# Redesigning a minibinder against Rhodoblastus PxpB

A tryptophan, with a glutamate nearby, marks a site of strands and loops on PxpB, a 5-oxoprolinase subunit from Rhodoblastus. The binder is a 79-residue miniprotein.

Target sequence: MSPVLLPLGDEAATLRFGEAIDLALNARAHAFCAALESARPAGLREWAPAFSSVTLWYDPDALSFDELNALCLRLASTPNFSRAGVVHELPFCAEEEFAPDLFDVAARNGMTPRDWLDAFSKVNFDVYMLGFLPGFAYLGGLPNFLDAPRLATPRKIVPERSVAIADGMCAAYPFASPGGWRLVGRTPLQMFDAGAKTPTRLAPGDRVRWRPIALDEFLELEAQWRG

Starting binder: SPGRVIEMISQTYDPATSSFLMYLRVTDPGEPPVHVLARFLLADREFTALYARDADGNEWDATAEIDAEGRFVIDVERR

A model of the two together, with the target as the first chain:
Amino acid sequence: MSPVLLPLGDEAATLRFGEAIDLALNARAHAFCAALESARPAGLREWAPAFSSVTLWYDPDALSFDELNALCLRLASTPNFSRAGVVHELPFCAEEEFAPDLFDVAARNGMTPRDWLDAFSKVNFDVYMLGFLPGFAYLGGLPNFLDAPRLATPRKIVPERSVAIADGMCAAYPFASPGGWRLVGRTPLQMFDAGAKTPTRLAPGDRVRWRPIALDEFLELEAQWRG
Amino acid sequence: SPGRVIEMISQTYDPATSSFLMYLRVTDPGEPPVHVLARFLLADREFTALYARDADGNEWDATAEIDAEGRFVIDVERR
């Protein structure tokens, strides 16, 4: 289906591939951004993806809206291709204090917490996109038999590095934040570090598998970067 | 401002420029959502691009800084 270019005032526009949060639409948005990066068209200033769209800023004196539209449709018609991303194996600990929702999530699916965690550790997640908080990566691919809806009443504070699930997705919170996703563990790793060469641990197109660890290994790994 | 909601729609690291690109949506009560694009140079700890527009064609001034805790602080004001 052809994407639609929607004006956003006089110097910006949004190219919409769809309205759903969907891996294929998200892949089109990222592929389009890659095509823009390669072409670097004259008159285009900046651009950024959303789940199923790309918003662009441009110089209307150098590039009219109609010219932008033709450019976008041409670049969006190129074959989709996924960038082969890094495959991550990330540690996480499901001690009771880190995983307050694990029992309920498992019970809702007719599983023990142990069986739930064993199955969870075998999921190969895809990184859709980063958003919400610096370093927050939306991981897609949570099977229905492991899933649960968001909490009816969100927590006022989700602890940093909480590993959470809801509505077919998983994420690790880079910072403490309000949130309604179900907490099933905590990772000892930083998800965002502004001082690092690459500040986000995960990038779109990467894949993630969670490796369960005991509390003592969690504390050792946490100490390695906290100093 | 009271009632303001700020959403980070996406974030992207560009290794060629060592910059962090943030796409945000800022919504005040009674106003259209403002789309903000901010590029931050990690090494210099400064913003090099800052754009803001809404669908209604209003003009917005945007500012960005890093607070004492190292958090990105984005603000918009109708021109």

At the start, the binder's first strand runs along target residues Leu130 to Gly135. Its next strands cover the surface around target Trp57 and Glu46, while other side chains reach the loop bearing target Pro199. All structures and outcomes here are computed predictions, and none has been confirmed by experiment. Each change is made to the working design, the best so far, and judged against it.

Design 1. Changing binder tyrosine 23 to asparagine is predicted to impair binding greatly. From the second strand, the tyrosine rests against target Ala48 and Thr55 and hydrogen-bonds to Thr55. Asparagine gives up these contacts and touches target Trp57 instead, probably because it is too short to cover the same patch.

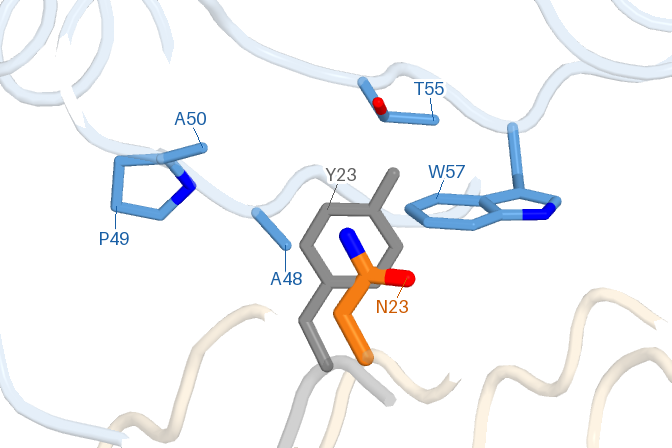
Binder tyrosine 23 (gray) to asparagine (orange), with target Ala48, Thr55 and Trp57 among the residues in blue. Here and below, any dashes link polar atoms that lie close in one sampled model; some don't hold up in repeat predictions, and the text doesn't count them.

Design 2. With binder glutamate 46 changed to valine, the modelled interface is about as good as before. Neither residue at this fourth-strand position keeps contact with the target. Binder Tyr23 loses its hydrogen bond to target Thr55 while new packing appears, which suggests that this bond can be compensated for. The change is not kept.

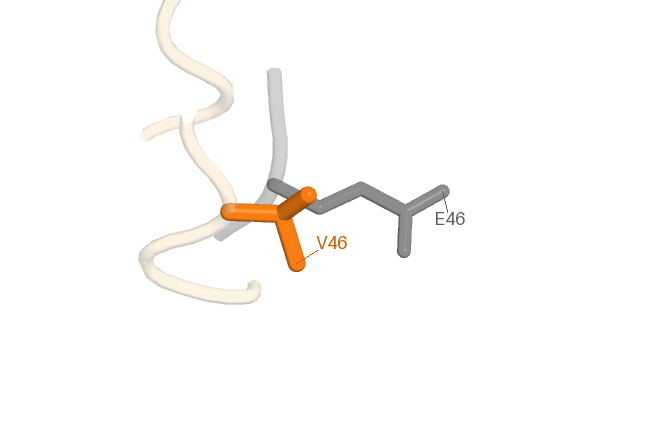
Binder glutamate 46 to valine, with no target residue near enough to draw.

Design 3. Binder methionine 8 becomes glutamine, and the design is predicted to bind more weakly. This first-strand position retains its packing against target Gly131 and Phe132 and its backbone hydrogen bond with Phe132, but loses target Pro134. A polar amide likely suits this nonpolar loop less well than methionine does.

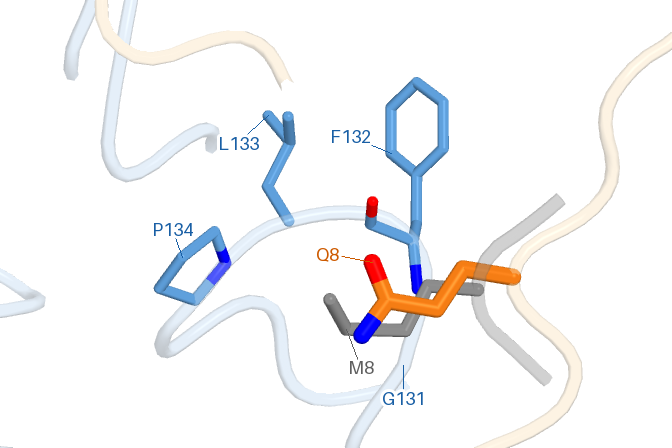
Binder methionine 8 to glutamine, beside target Gly131, Phe132, Leu133 and Pro134.

Design 4. The modelled interface deteriorates sharply when binder methionine 8 is changed to proline. Of the methionine's partners only target Phe132 remains, the backbone hydrogen bond to it disappears, and the binder shifts. Proline has no backbone NH and fits strands poorly, which may explain why it costs more than glutamine.

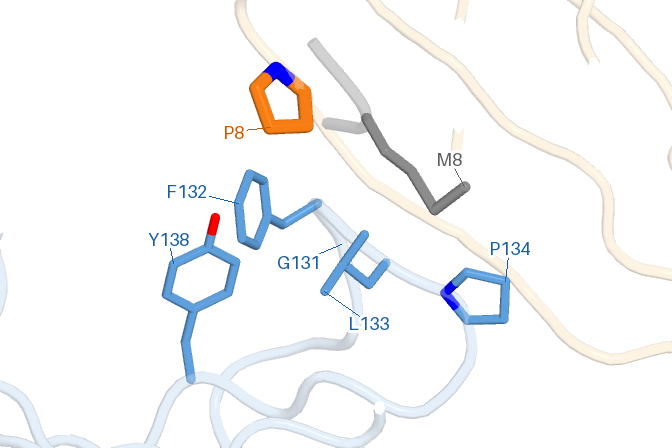
Binder methionine 8 to proline, with target Gly131 to Pro134 and Tyr138.

Design 5. Changing binder tyrosine 23 to tryptophan is predicted to diminish binding. The larger ring still meets target Ala48 and Thr55 and adds Trp57, but makes no hydrogen bond to Thr55. The binder's first strand also loses packing against target Gly131, Ala50 and Met129, so the extra bulk may disturb the neighbouring fit.

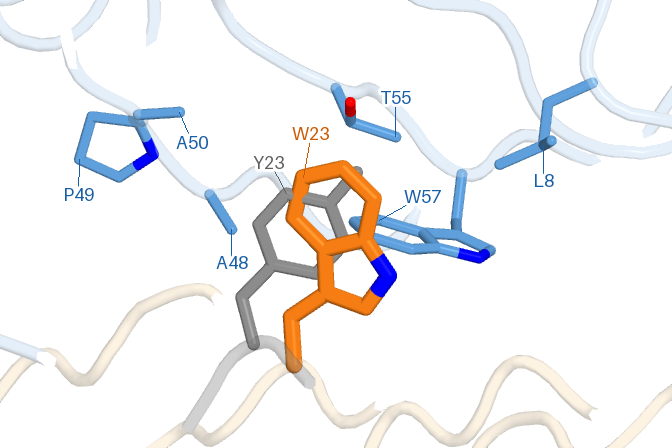
Binder tyrosine 23 to tryptophan, near target Leu8, Ala48, Thr55 and Trp57.

Design 6. With binder leucine 42 changed to serine, the design is predicted to bind much more weakly. Leucine, on the third strand, sits against target Pro199, whereas serine only grazes that residue and target Ala194, Ala196 and Lys197. The loop appears to need a substantial nonpolar side chain to lean on.

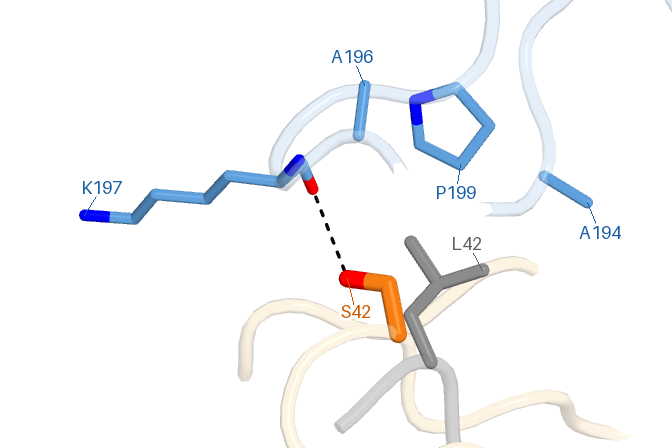
Binder leucine 42 to serine, with target Ala194, Ala196, Lys197 and Pro199.

Design 7. Binder tyrosine 13 is changed to isoleucine, and the modelled interface deteriorates. The first-strand tyrosine lies against target Thr198 and Pro199 and hydrogen-bonds to the backbone of Lys197. Isoleucine touches target Pro199 and Thr200 but lacks the reach and hydroxyl for that bond, a plausible source of the loss.

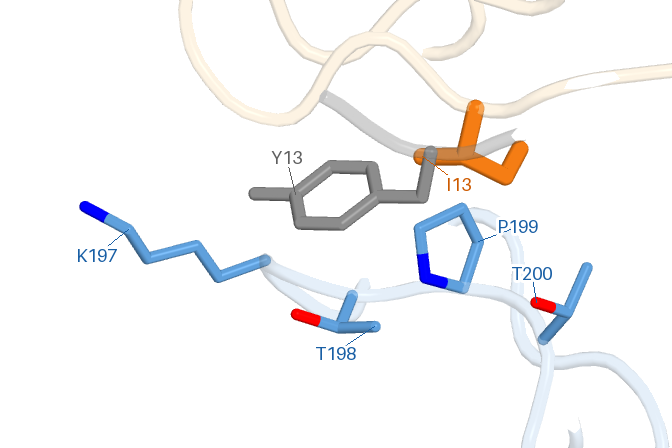
Binder tyrosine 13 to isoleucine, alongside target Lys197 to Thr200.

Design 8. Changing binder leucine 37 to tyrosine is predicted to impair binding severely. The third-strand leucine nestles against target Glu46, Trp47 and Trp57. With tyrosine the binder cannot be placed reliably, so crowding by the larger ring is only a guess.

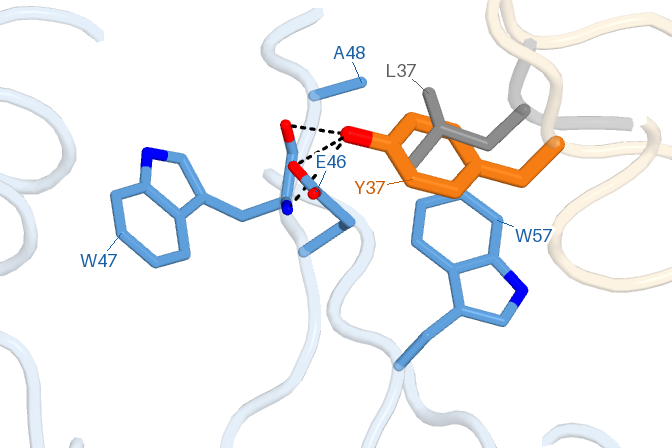
Binder leucine 37 to tyrosine, with target Glu46, Trp47, Ala48 and Trp57.

Design 9. When binder tyrosine 23 is changed to serine, the design is predicted to bind far more weakly. The complex is too uncertain for its contacts to be read. Serine presumably cannot span target Ala48 and Thr55, and a hydroxyl without the ring seems insufficient.

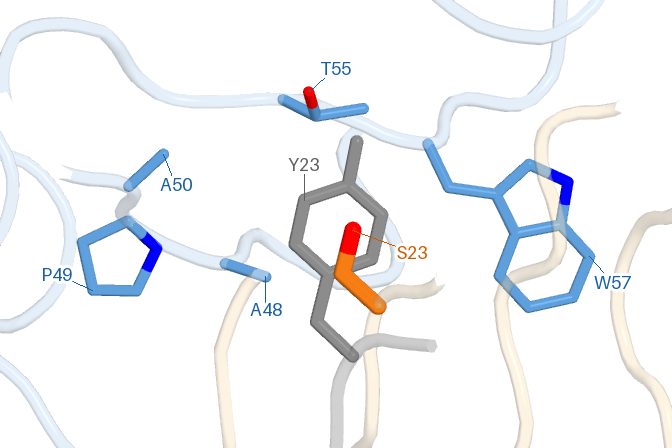
Binder tyrosine 23 to serine, near target Ala48, Thr55 and Trp57.

Design 10. Changing binder methionine 22 to phenylalanine is predicted to improve binding. Neither side chain at this second-strand position steadily touches the target, but binder Phe20 now meets target Pro199, and binder Leu42 reaches target Ala194. The ring may act through the binder's own packing, settling these residues against the loop. This becomes the working design.

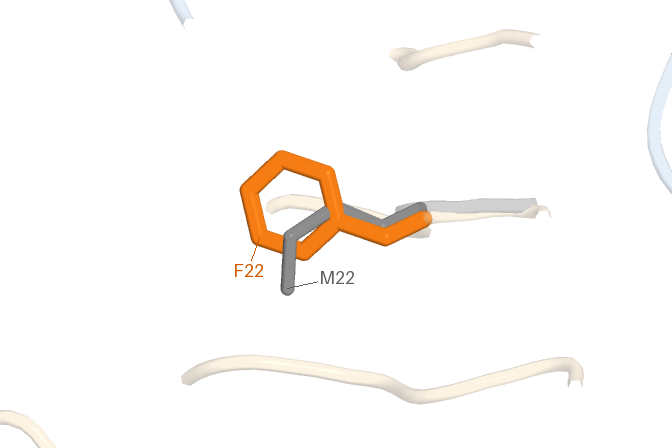
Binder methionine 22 to phenylalanine, with no target residue close enough to show.

Design 11. Binder tyrosine 23 is changed to histidine, and the modelled interface deteriorates greatly. Histidine touches target Thr55 and Trp57 but loses Ala48 and the hydrogen bond to Thr55. Of the replacements tried here, tryptophan costs least and is the only one seen to retain target Ala48, suggesting that covering this residue matters.

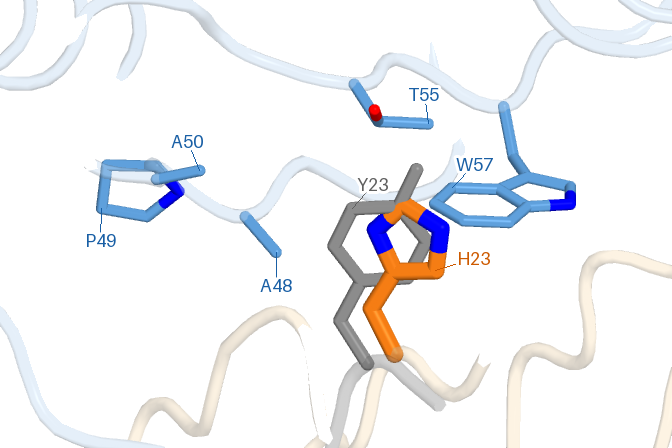
Binder tyrosine 23 to histidine, beside target Ala48, Thr55 and Trp57.

Design 12. Changing binder leucine 37 to arginine is predicted to diminish binding by a wide margin. Arginine forms a salt bridge with target Glu46 and still touches Trp57, but gives up leucine's packing against Glu46 and Trp47. Binder Arg39 already pairs with that glutamate, so more charge may add little. Together with the tyrosine result, this points to a preference for a compact nonpolar side chain.

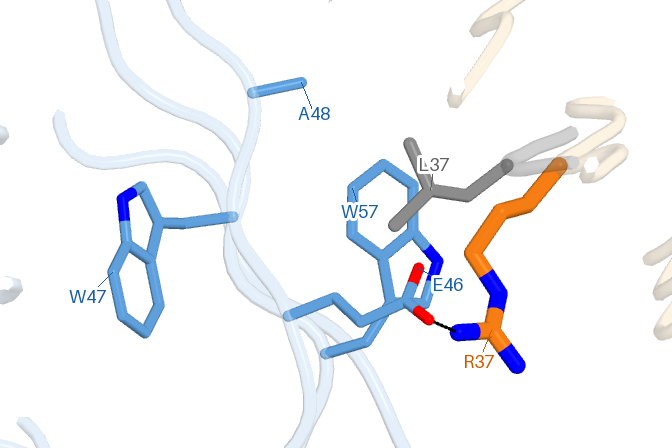
Binder leucine 37 to arginine, with target Glu46, Trp47, Ala48 and Trp57.

Design 13. With binder alanine 43 changed to glutamate, the design is predicted to bind much more tightly. This third-strand position has no lasting target contact before or after. Nearby, binder Arg45 gains a salt bridge with target Asp193. Binder Leu21 and Tyr23 gain packing against target Glu46 and Trp57 respectively, while binder Ile9, Ser10 and His35 lose some. The glutamate may help orient the binder's Arg45 loop, though the contacts do not establish how. The change joins Phe22 in the working design.

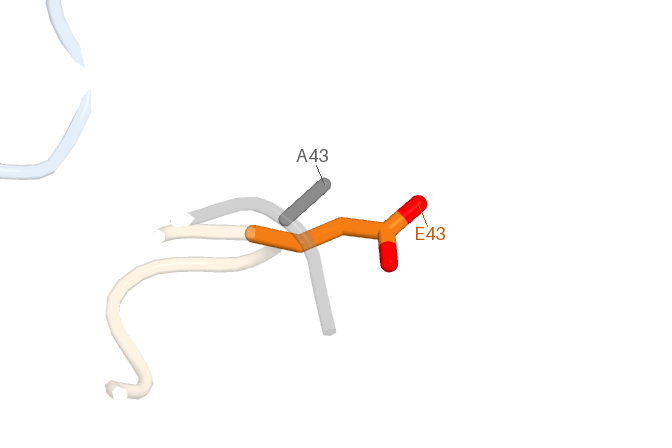
Binder alanine 43 to glutamate, with no target residue within drawing range.

Design 14. Changing binder tyrosine 51 to phenylalanine is predicted to impair binding. In the working design, this fourth-strand tyrosine both touches target Glu46 and hydrogen-bonds to it. Phenylalanine keeps the packing but has no hydroxyl for the bond. The salt bridge from binder Arg45 to target Asp193 also disappears, as does the bond from binder Gln11 to target Gly131, so the cost may be partly indirect.

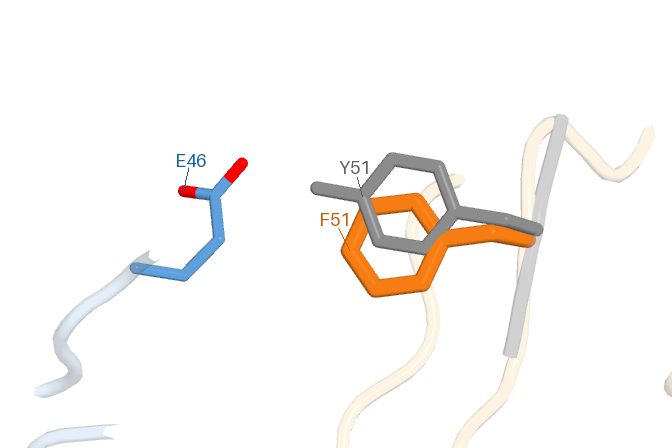
Binder tyrosine 51 to phenylalanine, next to target Glu46.

Design 15. Binder alanine 55 is changed to proline, and the modelled interface deteriorates steeply. The alanine sits in a loop whose backbone hydrogen-bonds to the backbone of target Asp10, Glu11 and Ala12. Proline preserves the contact with target Leu8 but loses those bonds, probably because it removes the NH and constrains the loop. The salt bridge from binder Arg45 is lost here too.

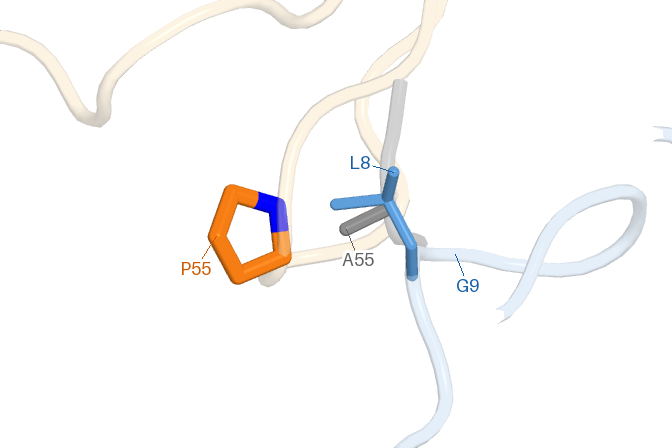
Binder alanine 55 to proline, with the old binder laid onto the new pose near target Leu8 and Gly9.

The best overall is design 13, which carries methionine 22 to phenylalanine and alanine 43 to glutamate. It is predicted to bind far more tightly than the starting binder, and its interface is modelled with confidence.

Final binder: SPGRVIEMISQTYDPATSSFLFYLRVTDPGEPPVHVLARFLLEDREFTALYARDADGNEWDATAEIDAEGRFVIDVERR

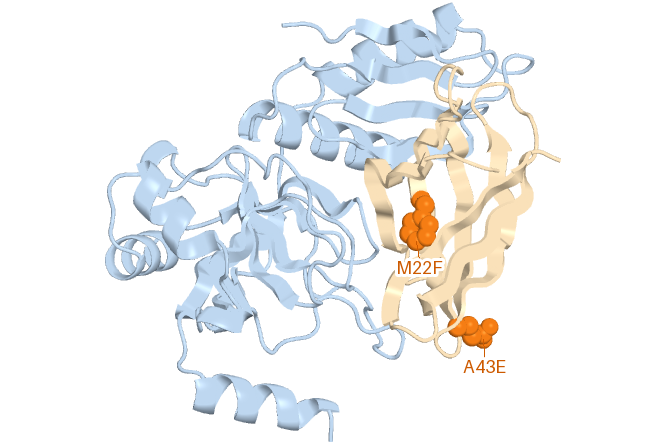
The final complex, with the target pale blue, the binder pale orange and the side chains that differ from the start as orange spheres.

Around target Trp57, the predictions favor tyrosine at binder position 23, covering target Ala48 and Thr55, and a compact nonpolar leucine at 37. Target Glu46 is met by a salt bridge from binder Arg39 and a hydrogen bond from binder Tyr51. Along the target's Phe132 loop, they favor a flexible nonpolar methionine at binder position 8, with binder Gln11, which is never varied, bonding to the target backbone.

At the target's Pro199 loop, the favored binder has tyrosine at 13 and leucine at 42, accompanied by Phe20 and by Arg45 pairing with target Asp193. Binder Phe22 and Glu43 are predicted to boost binding without steady contacts of their own, so positions beside the contact residues deserve attention. The predictions argue against proline at binder positions 8 and 55, where the backbone bonds to the target. They also disfavor smaller or bulkier substitutes for binder Tyr23, large or charged residues at 37, polar replacements at 8 and 42, and giving up the tyrosines at 13 and 51.